# A nanobody against a PqqD family protein

The starting design is a 114-residue nanobody set against the β-strands and adjoining loops of a PqqD family protein from a Deltaproteobacteria bacterium.

Target: MRDPPERRNPVKQECERFSPDTIVQATPGKTFSAVEDEVVILDLEKGTYFALDEVGRFVWERLQAPKGVEELEAAILETYEVEPDVCRNDLLELLADLDRQGLIEIVE

Starting nanobody: QVQLVETGGGLVQPGGSLRLSCTASGFTFSKSILTWYRQAPGKQRELVAVIFPDPDVTNYTDSVRGRFTISRDNTKNMVYLQMNSLKPEDTAVYYCNVLKSDSWGQGTQVTVSS

This is the structural model for those sequences.
Amino acid sequence: MRDPPERRNPVKQECERFSPDTIVQATPGKTFSAVEDEVVILDLEKGTYFALDEVGRFVWERLQAPKGVEELEAAILETYEVEPDVCRNDLLELLADLDRQGLIEIVE
Amino acid sequence: QVQLVETGGGLVQPGGSLRLSCTASGFTFSKSILTWYRQAPGKQRELVAVIFPDPDVTNYTDSVRGRFTISRDNTKNMVYLQMNSLKPEDTAVYYCNVLKSDSWGQGTQVTVSS
């Protein structure tokens, strides 16, 4: 398994795919498990992996079922001391990164 | 220092079986993701199988799924690869490793030939 590939900055337009009403979920069939405070997600097609920190793991675990973006934001705010605007921006960037990597999908 | 020693390779006929073993040191084995890779002549090293600290969490490349089984023994710091129904295209040097490591052992040669 190689180290995670260098991340490219998401195009800001990709963040606009996620309104508060948008429902997302983790792409089915990915192998992942917690390793200490993180989660490691395998991409066998590329021979790489992705590691998410504690907050990313928190989001990833909830995305094992369809979740609204607003619902995820509220869950983060209930669990962590973070300003609402910072939480929203960081969550949207995380979702855009995961989407770009094929790790989540929007549920119609 | 990460150190990896692979054993168990050999010459086997198509349809045969081999069990590879790997002893590992220099890291916290029980908390690590362990891997098997293989490299055929003239090809890039490719991932074959992965096992997480939770030994029920495993995955395989499609070419070996259903034929190969990865397992681990945390008390002995060993990871294994049981290879069944071997095919000529499985011929390669097999390497174990731990996720994120750039250190490699010598590997063990597996040759499947009639």

Numbering is sequential along each chain rather than by antibody convention. Every structure and binding effect here is computed, not measured.

In CDR2, binder F52 lies across target F32, S33, V35, V40 and L42. Around it, binder V50 meets target L42, P53 meets V35 and V57 meets S33, while binder N59 hydrogen-bonds to target T31 and touches L44. CDR1 puts I33 against target V35 and V40, framework L47 reaches target L44, and CDR3 rests L99 and K100 on target Y49. Swaps are always in the binder, and each variant is made from, and compared with, the best design so far, the baseline.

## CDR2 and the target's strands

F52L/L99S changes the ring lying across the strands and the leucine on target Y49. Predicted affinity falls sharply. No reliable pose emerges, plausibly because both swaps remove nonpolar surface.

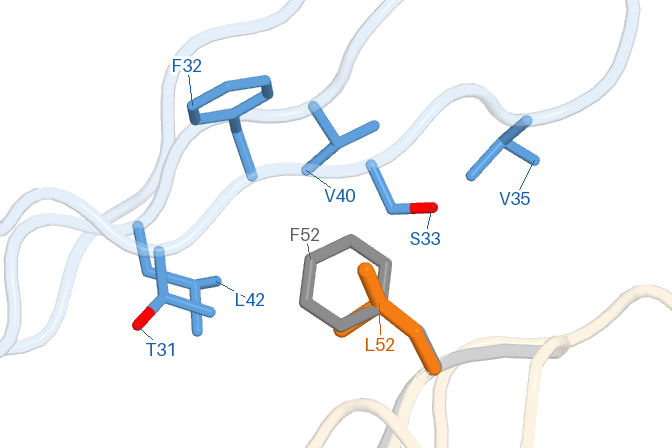
F52L laid onto the earlier pose near target F32, S33, V35, V40 and L42, with the old side chain gray, the new one orange and the target blue. Each close-up shows one of several predicted models, with close polar atoms joined by dashes; the text follows the consensus of the predictions, so the two can differ.

Next comes F52L/D54L, where the aspartate only grazes target S33. The prediction is much weaker binding. Again the binder finds no convincing position. The shared swap suggests that leucine cannot cover what the flat ring does.

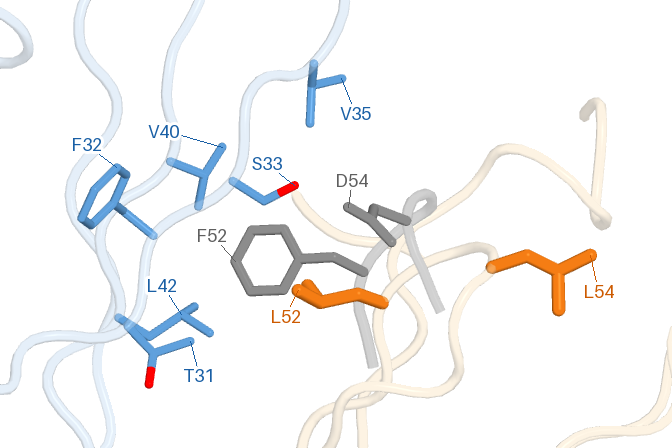
F52L/D54L with target F32, S33, V35, V40 and L42.

## CDR1 and the neighboring CDR2 contacts

I33M/T35W replaces the isoleucine on target V35 and V40 and a threonine with no stable contact. Modelled affinity improves, and this becomes the baseline. Binder M33 keeps both valines, and W35 brushes target L42. Binder L47 picks up target G47, while K100 leaves target Y49. Flexible methionine may fit the valines more comfortably, but the swaps cannot be credited separately.

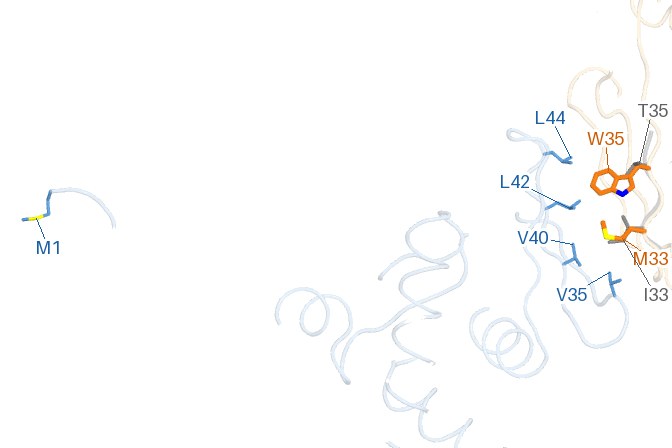
I33M/T35W with target V35, V40, L42 and L44.

M33W/N59G alters that methionine and the asparagine bonded to target T31. Expected affinity drops steeply. With no dependable pose, I can only suggest that tryptophan crowds the valines, that losing the hydrogen bond is costly, or both.

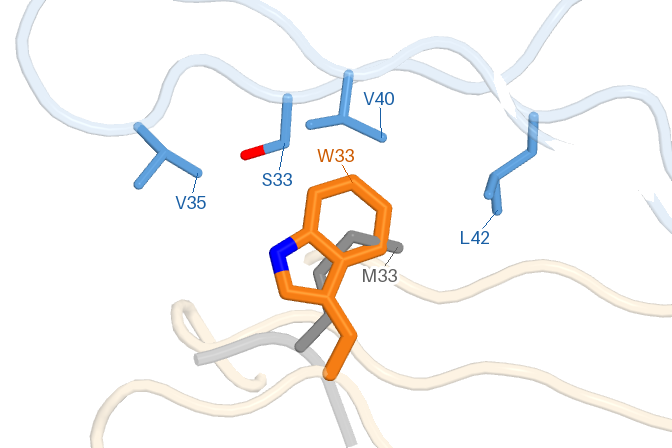
M33W with target S33, V35, V40 and L42.

F52L/V57L changes two residues that both touch target S33. The calculation calls for far weaker binding. The pose is unresolved, so a longer side chain at 57 apparently cannot make up for the ring.

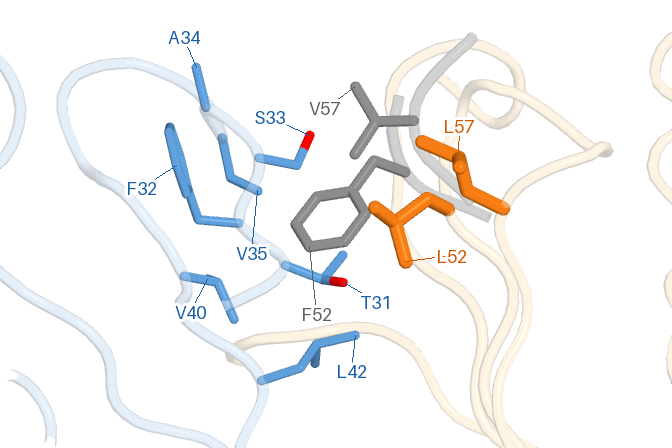
F52L/V57L with target F32, S33, V35, V40 and L42.

M33I/F52M restores isoleucine beside the target valines and puts methionine in the ring's place. Predicted affinity is greatly diminished. Binder M52 touches target T31, F32, S33 and L42 but neither valine, and I33 retains only target V40. Binder L47 meets target L44, while V57 loses target S33. A thin chain seems unable to span this patch.

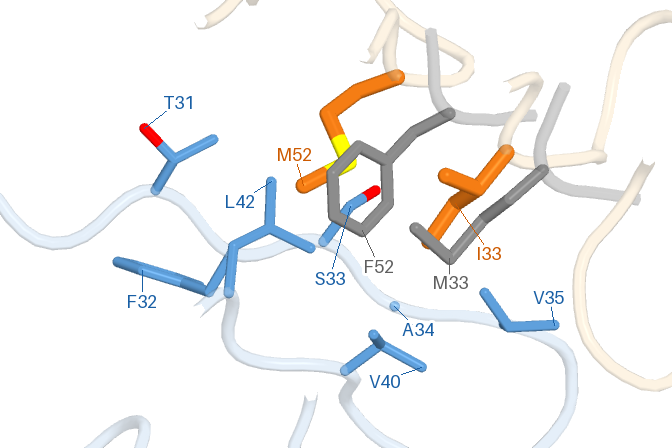
M33I/F52M with target T31, F32, S33, V35, V40 and L42.

F52P/L99V shortens both the side chain across the strands and the one on target Y49. Computed affinity is much lower. The binder shifts, leaving P52 on target S33 alone. Binder V99 reaches target V40 as well as Y49, but M33 and P53 both lose target V35. The ring probably helps set how the whole nanobody sits.

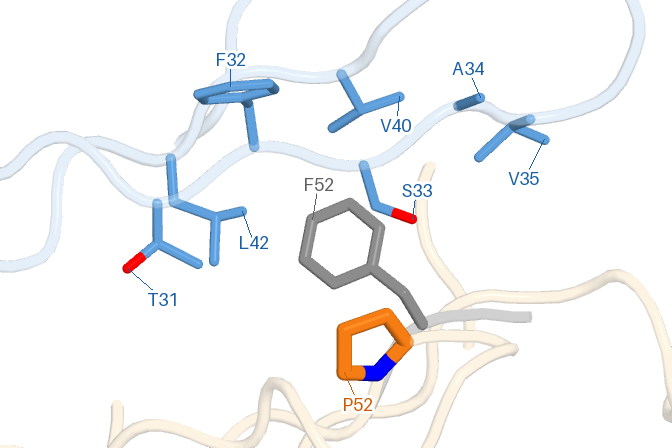
F52P with target F32, S33, V35, V40 and L42.

F52L/N59Q combines leucine on the strands with a longer amide in place of the one bonded to target T31. Binding is predicted to weaken greatly. No trustworthy pose remains, and glutamine's effect cannot be separated from that of F52L.

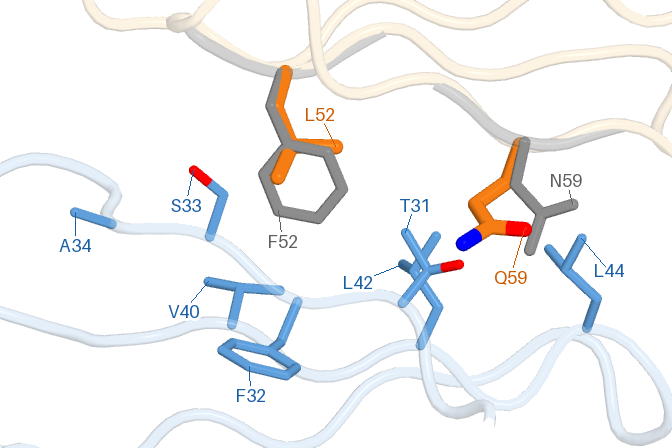
F52L/N59Q laid onto the earlier pose near target T31, F32, S33, V40, L42 and L44.

## The CDR2 flanks and the CDR3 edge

P55A/L99N replaces a proline with no steady contact and the leucine on target Y49. Modelled affinity is about the same, and the baseline stays. Binder A55 remains clear of the target, N99 only skims target Y49, and K100 returns to that tyrosine. Either leucine contributes little here or the lysine compensates.

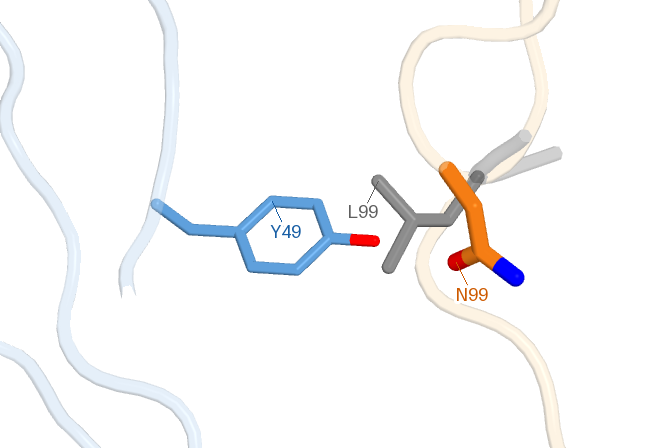
L99N with target Y49.

V57Y/T58Q enlarges the valine on target S33 and a threonine that grazes target T31. Expected affinity is reduced. The new residues keep the same partners, and binder M33 adds target L42. These contacts do not explain the decline.

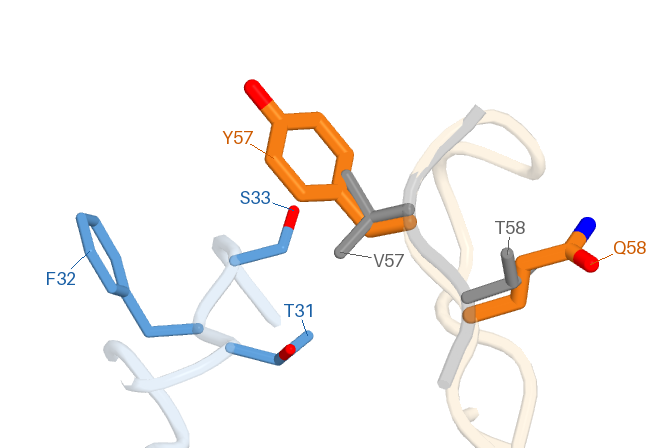
V57Y/T58Q with target T31, F32 and S33.

V50P/F52D changes two residues that touch target L42. The prediction is a large loss of binding. No credible pose is found. Burying a carboxylate against nonpolar side chains should be costly, and proline may distort the binder's strand.

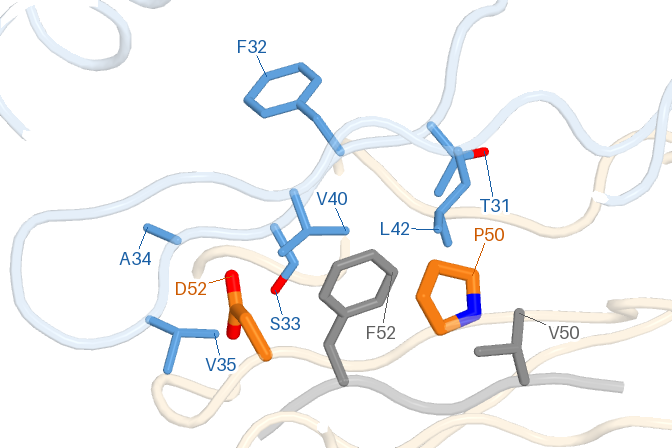
V50P/F52D with target F32, S33, V35, V40 and L42.

P53A/L99Y alters the proline on target V35 and the leucine on target Y49. Computed affinity is diminished. Binder Y99 reaches target V35, V40 and Y49 and hydrogen-bonds to E38, but A53 makes no lasting contact and V57 loses target S33. A loosened CDR2 may outweigh the gains, though the tyrosine could also contribute to the loss.

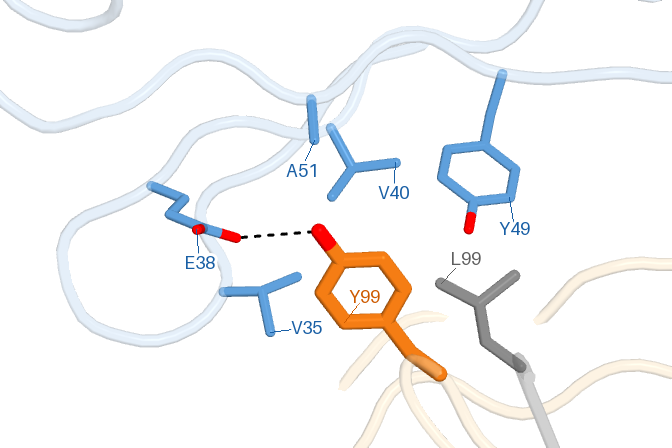
L99Y with target V35, E38, V40, Y49 and A51.

W35T/L99F removes the tryptophan brushing target L42 and exchanges the leucine on target Y49. Predicted affinity improves, making this the new baseline. Binder T35 has no steady contact, while F99 nestles against target V35, V40, Y49 and A51. In this model binder K100 forms a salt bridge with target E38, and K31 touches target E36. The ring's broader nonpolar coverage is the likely benefit, although it is never tested alone.

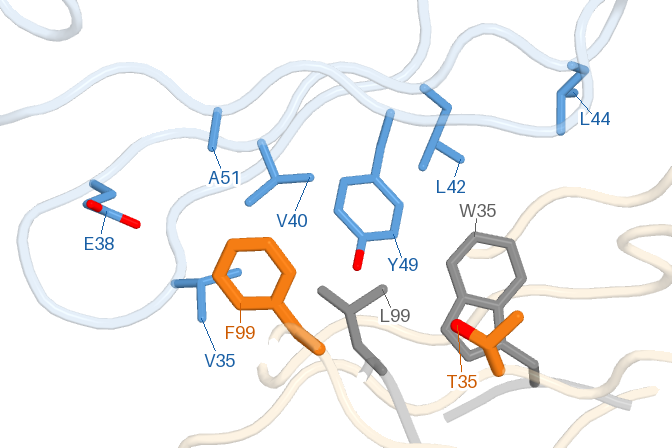
W35T/L99F with target V35, E38, V40, L42, Y49 and A51.

M33I/K100P replaces the methionine, now on target V40 and Y49, and the lysine paired with target E38. The calculation points to weaker binding. Binder I33 keeps both partners and adds target V35, and T35 hydrogen-bonds to target Y49. But P100 has no stable contact, and binder K31, V50 and F52 lose target E36, L42 and V35, respectively. The missing salt bridge and the repacking could both matter.

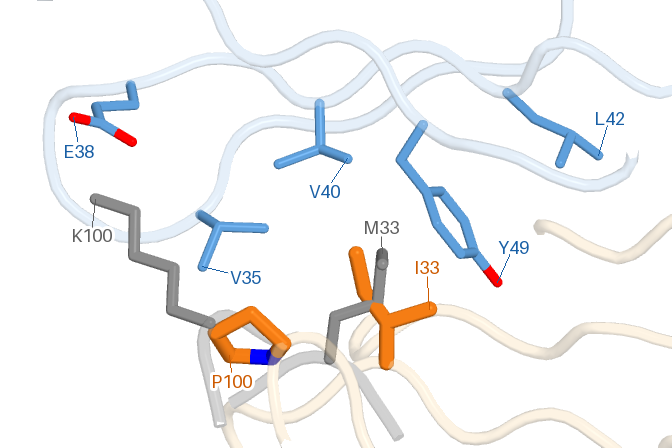
M33I/K100P with target V35, E38, V40, L42 and Y49.

## CDR2 beside target T31 and L44

F52L/N59F takes the ring off the strands and puts one in place of the asparagine on target T31 and L44. Modelled affinity is far below the baseline. The pose is indeterminate, so an aromatic at 59 does not appear to substitute for one at 52.

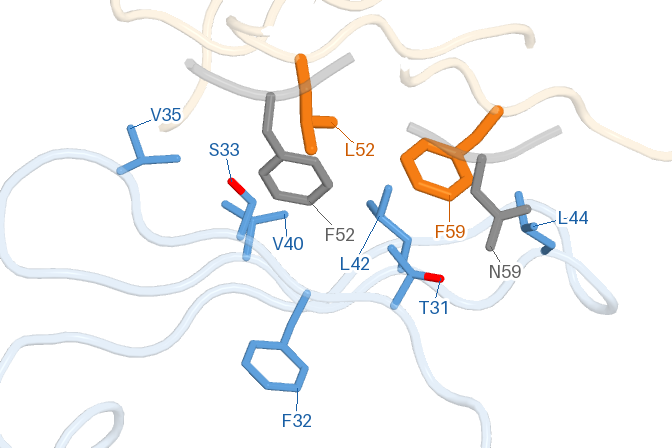
F52L/N59F with target T31, F32, S33, V35, V40, L42 and L44.

F52I/N59D puts a branched side chain and a carboxylate at those same sites. Expected affinity falls heavily. Binder D59 preserves the hydrogen bond to target T31, but I52 touches only target S33, and binder P53 and V57 lose their contacts. Lost packing therefore seems the likelier cause, though the new charge may add to it.

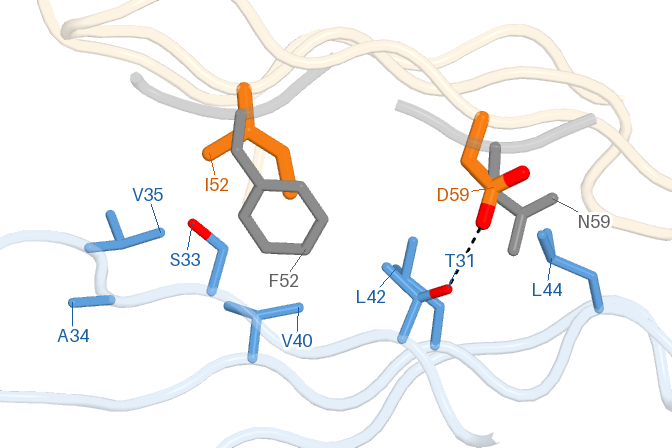
F52I/N59D with target T31, S33, V35, V40, L42 and L44.

## What the target wants

The best design carries I33M/L99F relative to the start. It is predicted to bind better, with moderate confidence in the interface.

Final nanobody: QVQLVETGGGLVQPGGSLRLSCTASGFTFSKSMLTWYRQAPGKQRELVAVIFPDPDVTNYTDSVRGRFTISRDNTKNMVYLQMNSLKPEDTAVYYCNVFKSDSWGQGTQVTVSS

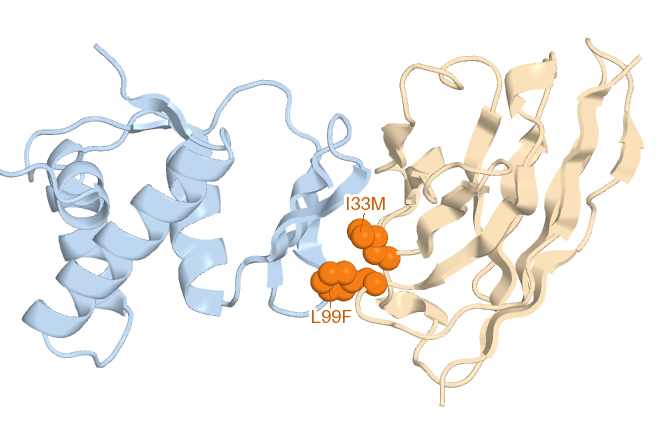
The whole final complex, with the target pale blue, the binder pale orange and side chains that differ from the start as orange spheres.

The predictions favor two phenylalanines on the target's nonpolar strand surface. Binder F52 covers target F32, S33, V35, V40 and L42, and every variant lacking it fares far worse, although each carries a second swap. Binder F99 extends that coverage to target Y49 and A51, with a flexible, nonpolar M33 alongside.

Around this core, the models favor compact binder V50, P53 and V57, a hydrogen-bonding side chain at 59 for target T31, and a positive charge at 100 for target E38. These preferences are less certain because they rest on paired swaps. Above all, the predictions argue against an aliphatic or charged residue at binder 52, and more tentatively against extra bulk at 57 and 58, tryptophan at 33, or trading away P53 or K100.